# A minibinder interface on a Burkholderiaceae histidine phosphatase family protein

The target was a histidine phosphatase family protein from Burkholderiaceae, and the sequence used may represent a single domain.

Target sequence: MKPSKVLIIRHGEKPGDPGTDALTDGAGLSTKGYERAGALAPYVPATFGKPDFLFATQASVHSNRPVETITPLASAIGLPIHDDHGDNEYGKLASKLISDDKYAGKLVLICWHHGKIPELAAALGGVPPEQHWPPTTFDRVWILDYTQASNTAILVRNQPQRLLFGDTSQ

Starting minibinder, 73 residues: NVNYNDPADVLVHYILEKFGPEKAYRKFRVTARRVRRKLEFGLIRDEELRREAERRLEVLLEVIEELERRLRQ

Predicted starting complex, target first:
Amino acid sequence: MKPSKVLIIRHGEKPGDPGTDALTDGAGLSTKGYERAGALAPYVPATFGKPDFLFATQASVHSNRPVETITPLASAIGLPIHDDHGDNEYGKLASKLISDDKYAGKLVLICWHHGKIPELAAALGGVPPEQHWPPTTFDRVWILDYTQASNTAILVRNQPQRLLFGDTSQ
Amino acid sequence: NVNYNDPADVLVHYILEKFGPEKAYRKFRVTARRVRRKLEFGLIRDEELRREAERRLEVLLEVIEELERRLRQ
Repeated sequence: MKPSKVLIIRHGEKPGDPGTDALTDGAGLSTKGYERAGALAPYVPATFGKPDFLFATQASVHSNRPVETITPLASAIGLPIHDDHGDNEYGKLASKLISDDKYAGKLVLICWHHGKIPELAAALGGVPPEQHWPPTTFDRVWILDYTQASNTAILVRNQPQRLLFGDTSQ
Repeated sequence: NVNYNDPADVLVHYILEKFGPEKAYRKFRVTARRVRRKLEFGLIRDEELRREAERRLEVLLEVIEELERRLRQ
């Protein structure tokens, strides 16, 4: 019934973040954010296997960054991006993923906004590794591995991407 | 066709589609110059961070090279 794994990432760097540039139209990524989007395309399949499904937070007037962040990955693996849920609809997405047999045994990647990633992980049955996703952090993958699950909540792993200059090593 | 095993090639095709060659070139040339200046002036003293900045610069220079090639055509 449940997926094999769910991977959660934040969208790439945005204009105005430290160490970035303001090269977008305000709703998109910074130059560094586009570099991250490009690097994610080979990284995700090589590290975790090809995702079976890709989800991103629905675009708003303020942001299309989650979609933009995984668009190169989507192209690389020939999959659509499912962006039918807004930032506050993380619970609806989580319920769908853990109850619909379509996702049973599948590898799912979700790109979201940092403010709701802990709640999304919890709704997916995970114990978040931190209470908050830090607002200055773009280089982590939170991993729910249902193949290792007991009858209790899943301890969400927090893994470095190590893709770009300034990424953490730990 | 896009070489999806090469981050530089993925990036260049994506930003070309999104911005066109002229705007993409201007945006990414500025970024590469900033990274290069930090390396040249010894402003990144940590060895691991310096190596990461060098790797980033290599990707950026490949992107810029391809953008220049497209602008010449």

The site included two helical stretches of the target, T31 to P42 and E68 to A76, bordered by loops around D21 and F165. The binder met it with three helices and their adjoining loops.

All structures and outcomes described here were computed from models of the interface, and none was measured. Each step made one or more substitutions in the parent, meaning the best binder so far.

## Around target Y34 and E35

For the K18Q variant, the interface was predicted to bind far worse. In the parent, K18 on helix 1 lay against target Y34 and formed a salt bridge with target E68. With glutamine, the binder could not be placed reliably. Lysine offers both a hydrocarbon stem for an aromatic ring and a positive tip for a carboxylate, so losing the charge was a likely cause.

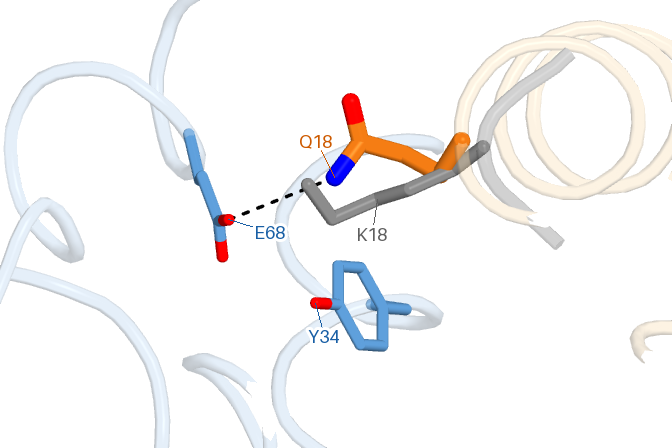
Binder K18Q beside target Y34 and E68, with the old side chain gray, the new one orange and the target's residues blue. The close-ups each come from a single predicted structure, whose polar contacts are dashed; the discussion ignores those that don't recur across predictions.

Modelled binding after F19I and R34H moved steeply downward relative to the parent. Binder F19 on helix 1 had rested on target Y34, while binder R34 on helix 2 only grazed target T20 and D21. The variant had no dependable pose. Losing an aromatic partner for the tyrosine or a charge near the aspartate could each have mattered, but the step did not separate them.

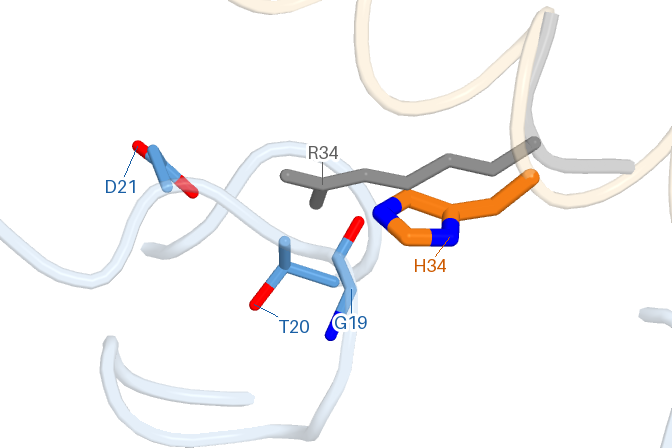
Binder R34H with target G19, T20 and D21.

With R56L, recognition of the target was expected to deteriorate sharply. Binder R56 on helix 3 had contacted target F165 and formed a salt bridge with target E35, and the leucine variant gave no convincing complex. The substitution probably left the glutamate facing a greasy side chain, with no replacement charge from helix 3.

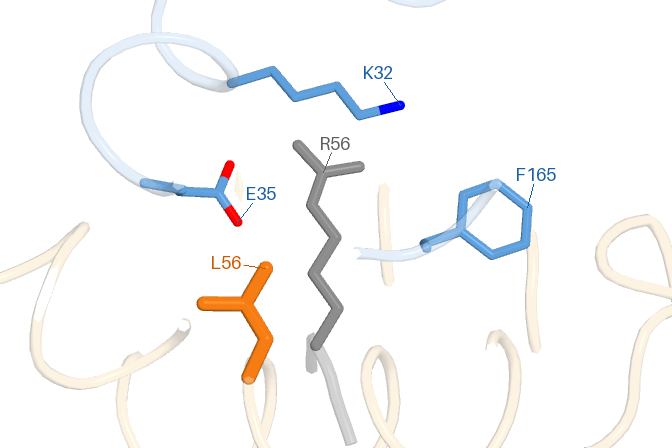
Binder R56L laid onto the parent's pose, with target K32, E35 and F165.

The variant carrying I15L and K27I was built from the parent and was predicted to be the weaker binder. On helix 1, L15 kept the contact that isoleucine had made with target Y34. On helix 2, K27 had hydrogen-bonded to the backbone of target L23, whereas I27 leaned on target A22 and T31. The new packing may not have repaid the lost polar interaction, although the altered branching at binder position 15 could also have contributed.

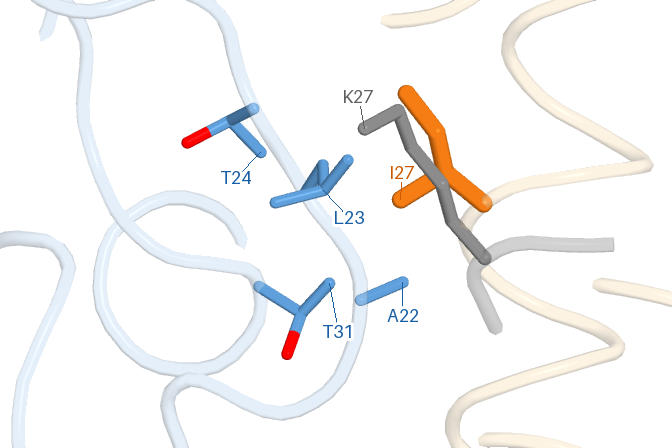
Binder K27I with target A22, L23, T24 and T31.

## The N-terminal loop and helix 1

Y4H against the parent was roughly a tie in predicted binding. Y4, in the binder's N-terminal loop, had covered target S75 and A76, while the smaller histidine reached only A76. Elsewhere, binder R34 gained a salt bridge with target D21. Either a flat ring was enough here or the new bridge offset a loss. The starting design remained the parent.

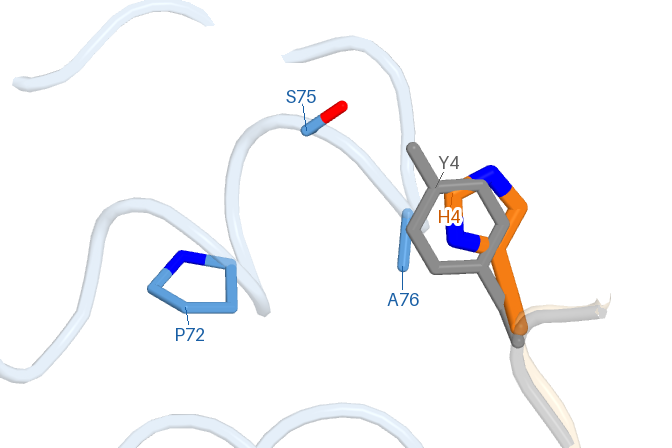
Binder Y4H with target P72, S75 and A76.

For the V10L variant, computed binding was much worse. V10 on binder helix 1 had sat against target G38 and A41, and with leucine no trustworthy pose emerged. Glycine and alanine let a neighbouring helix approach very closely, so the longer side chain probably lacked room, even though it was also hydrophobic.

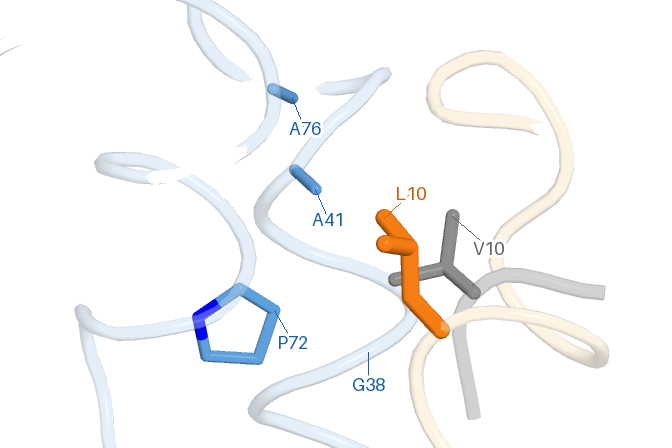
Binder V10L with target G38, A41, P72 and A76.

Per the model, binding after Y4V moved downward. Like histidine, valine at this binder position kept target A76 and lost S75, so that loss alone did not explain the different outcomes. A short, branched side chain may have covered the surface less well than a ring, and this variant gained no salt bridge elsewhere.

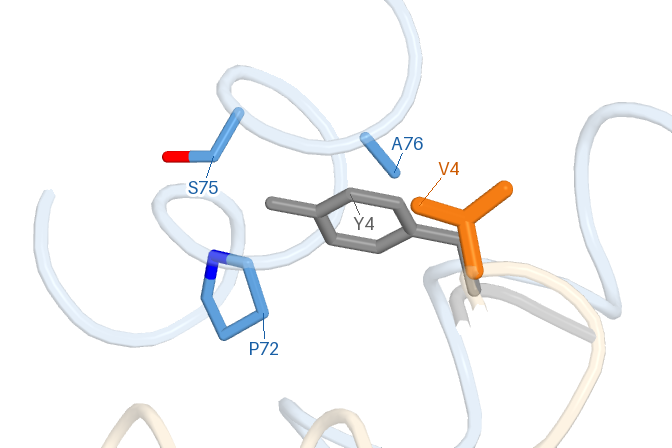
Binder Y4V with target P72, S75 and A76.

With Y4Q, F19Y and E52N together, recognition was predicted to deteriorate severely. In the parent, Y4 lay on target S75 and A76, F19 met target Y34, and E52 on helix 3 brushed the target loop from L164 to G166. The variant's placement was uncertain. It had lost a ring, added a hydroxyl to a packing residue and dropped a charge, and none of these could be singled out.

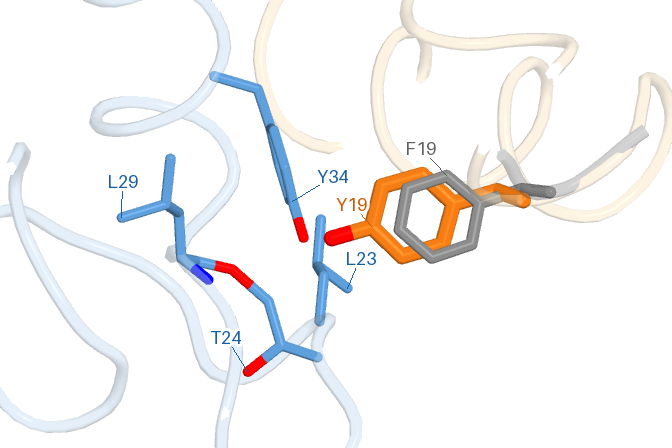
Binder F19Y laid onto the parent's pose, with target L23, T24, L29 and Y34.

The L11F variant, built from the parent, was by far the stronger binder in the prediction. F11 on helix 1 contacted target Y34 and E35, as leucine had, but the pose shifted. Binder Y14 reached target A37, binder F19 reached target T24, and binder F28 reached target L23, while binder I44, A53 and R56 left target F165. The broader aromatic face may have seated helix 1 better against the target helix. This variant became the parent.

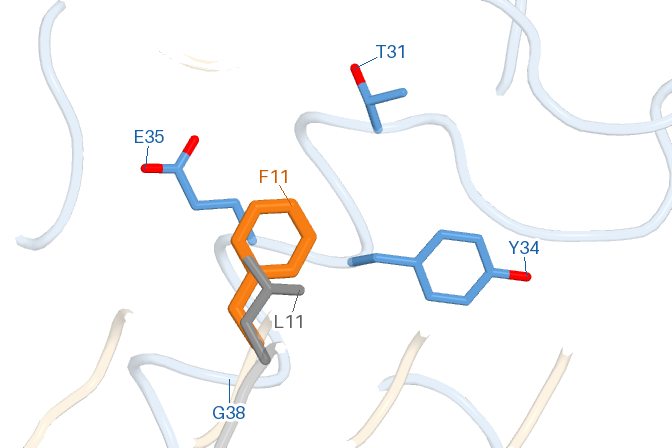
Binder L11F with target T31, Y34, E35 and G38.

Comparing Y4T, Y14N and T31L with the parent gave the parent a large advantage in predicted binding. Y14 on binder helix 1 had nestled among target Y34, A37, E68, T71 and P72, hydrogen-bonding to the E68 backbone. Binder T31 on helix 2 had touched target D21 and bonded to the backbone of target A22, and binder Y4 had covered target S75 and A76. No reliable pose remained. Asparagine was probably too short to replace Y14, though all three substitutions altered contacting residues.

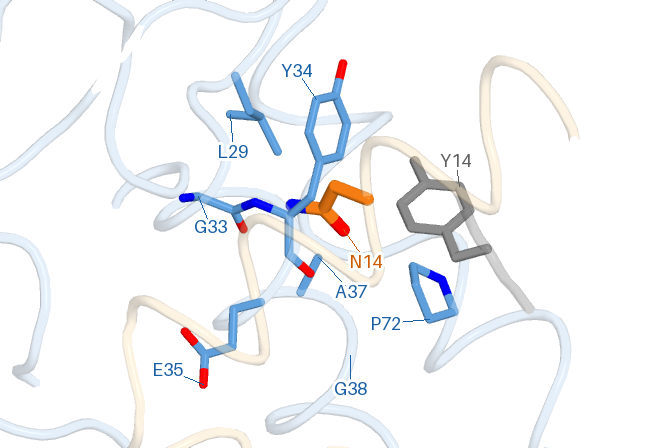
Binder Y14N laid onto the parent's pose, with target L29, G33, Y34, E35, A37, G38 and P72.

## The helical face and the flanking target loops

For the variant with L49A, E52R and R56Q, all on helix 3, the interface was predicted to bind worse. Binder E52 had touched target G19 and F165 and paired with target K32, but R52 only skimmed target R162 and L163. At binder position 56, the salt bridge to target E35 became a hydrogen bond, and binder A49 lost leucine's faint contact with target G19. The pose shifted, bringing binder K38 and I44 onto target F165 and taking binder K27 and F28 off target L23. The lost charge pairs plausibly outweighed the gains.

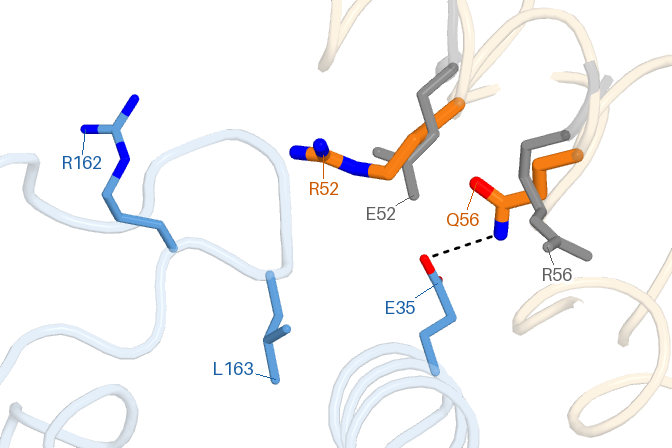
Binder E52R and R56Q with target E35, R162 and L163, the old binder laid onto the new pose.

Modelled binding after Y14S and K18H fell far below the parent's. Binder Y14 had spanned both target helices, and binder K18 had joined target Y34 and E68. The variant could not be positioned with confidence. Serine lacks tyrosine's ring, and histidine is shorter than lysine and mostly neutral, so both packing and charge pairing probably suffered.

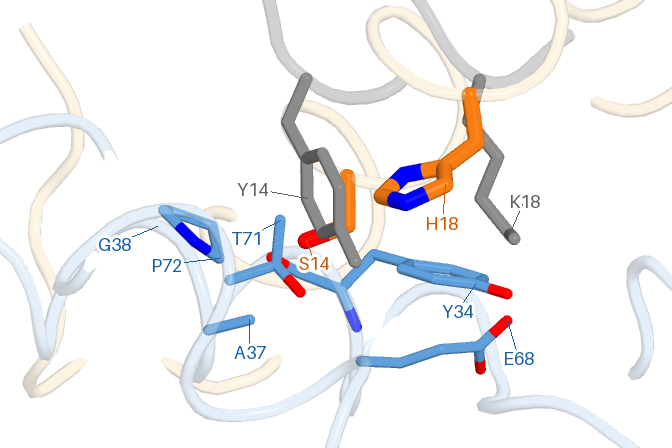
Binder Y14S and K18H laid onto the parent's pose, with target Y34, A37, G38, E68, T71 and P72.

With K38Q and V63A, recognition was expected to improve. Neither binder position had consistently touched the target. Afterwards Q38 on helix 2 lay against target F165, while A63 on helix 3 still had no stable contact. In a shifted pose, binder K27 and V30 met target T31 and binder T31 met target E35, while contacts with target L23, T24 and A37 were lost. A neutral amide may have suited the phenyl ring, or alanine may have let the helices settle differently. Both substitutions were carried forward.

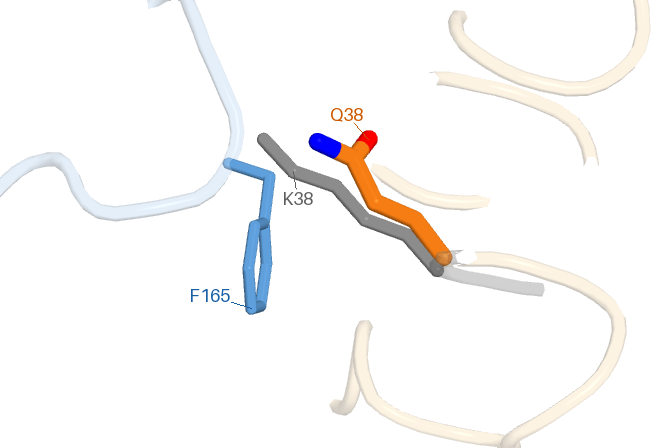
Binder K38Q with target F165, the old binder laid onto the new pose.

The K23Y variant was built from this new parent and was computed to be much the weaker binder. K23 on helix 2 had only a glancing contact with target D25, and tyrosine found no steady partner. Binder K27 gained a hydrogen bond to target T31, but binder V30 and T31 lost packing contacts, and binder R34 lost its salt bridge to target D21. The local contact hardly explained so large a drop, which may have reflected disturbance along helix 2.

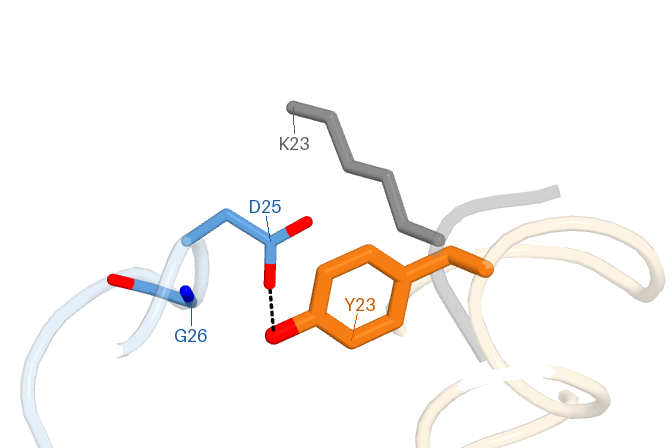
Binder K23Y with target D25 and G26.

## Helix 3 and its neighbours

L49A and E52R against the parent gave the advantage in predicted binding to the parent. Binder L49 had by then settled on target L163, a contact that alanine lost. Binder E52 had no stable partner in this pose, and arginine merely brushed target R162 and L163. Target T31 gained binder F11 but lost contacts with binder K27, V30 and R34. Reduced hydrophobic cover or repulsion near the target's arginine could have been responsible.

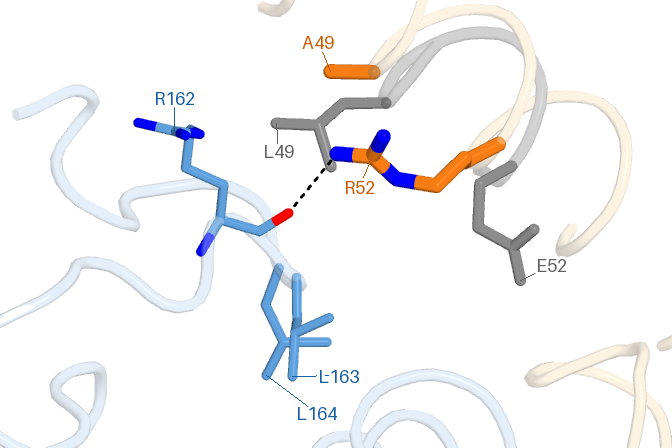
Binder L49A and E52R with target R162, L163 and L164.

For the variant with E52R and A53R, the modelled interface bound worse. Both binder positions had lacked steady contacts, yet R52 now hydrogen-bonded to the backbone of target R162 and R53 formed a salt bridge with target E35. Binder K27, V30 and R34 again lost contacts with target T31, which met binder F11 and T31 instead. Clustering arginines beside binder R56 may have cost more in helix 2 positioning than the new bonds returned.

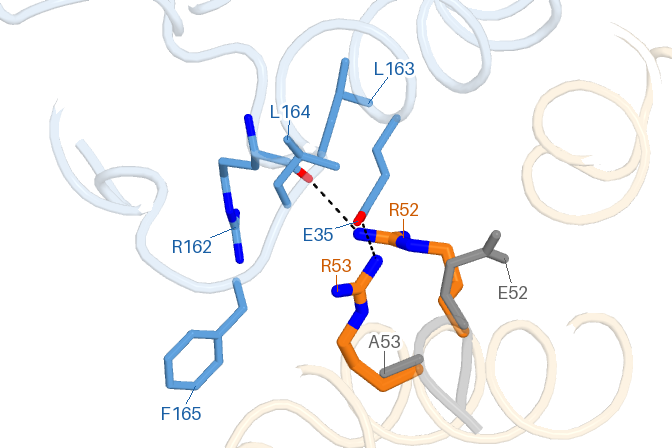
Binder A53R and E52R with target E35, R162, L163, L164 and F165.

Per the model, binding after N5R, Y14R and L49A moved sharply downward. N5 in the binder's N-terminal loop had scarcely reached target P42, and binder L49 had rested on target L163. Binder Y14 had fitted against target Y34, T71 and P72 while bonding to the backbone of target E68. No credible pose was found. Flexible, charged arginine was probably a poor substitute for that ring, although its effect was not isolated.

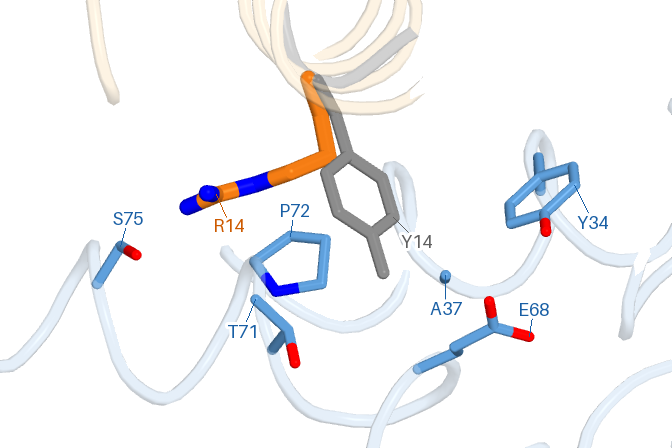
Binder Y14R laid onto the parent's pose, with target Y34, A37, E68, T71, P72 and S75.

With R29K, A53R and R56M, recognition was predicted to improve. Binder R53 took over the salt bridge to target E35, which binder M56 only grazed, and position 29 on helix 2 had no lasting target contact before or after. Target F165 gained binder L49 and lost binder L43, while binder V30 left target T31. Moving the charge one turn along helix 3 may have worked better than adding charge, but no substitution could take sole credit. All three were kept.

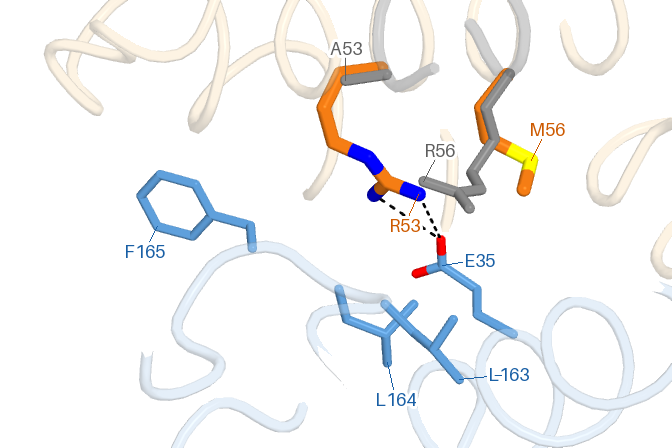
Binder R56M and A53R with target E35, L163, L164 and F165.

## The interface as a whole

The best design carried L11F, R29K, K38Q, A53R, R56M and V63A. It had a confidently modelled interface and was predicted to bind far better than the start.

Final sequence: NVNYNDPADVFVHYILEKFGPEKAYRKFKVTARRVRRQLEFGLIRDEELRRERERMLEVLLEAIEELERRLRQ

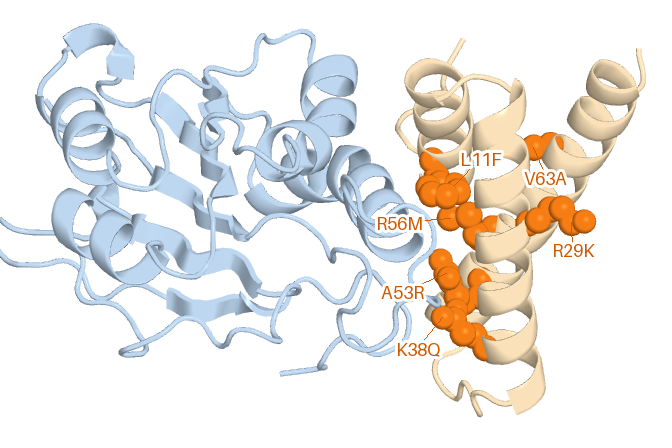
The whole final complex, with the target pale blue, the binder pale orange and side chains that differ from the start as orange spheres.

The predictions favored a binder whose helix 1 surrounded target Y34 with F11, Y14, I15, K18 and F19. Single substitutions gave the clearest support for an aromatic ring at position 11, a compact valine at 10 against target G38, and a lysine at 18 for target E68. The case for binder Y14 and F19 was less direct, since they were only replaced alongside other residues. At binder position 4, tyrosine or histidine fared better than valine.

Around that core, the predictions favored positive side chains placed opposite the target's acids. In the final model, binder K27 paired with target D25, binder R34 with target D21 and E35, and binder R53 with target E35. Uncharged binder Q38, I44 and L49 covered target F165.

They disfavored a longer side chain at binder position 10, tyrosine in place of binder K23, and leaving target E35 without a positive partner on helix 3. Every combination containing E52R was also predicted to bind worse, even one that added a salt bridge, so a new contact was best judged together with what the rest of the interface gave up.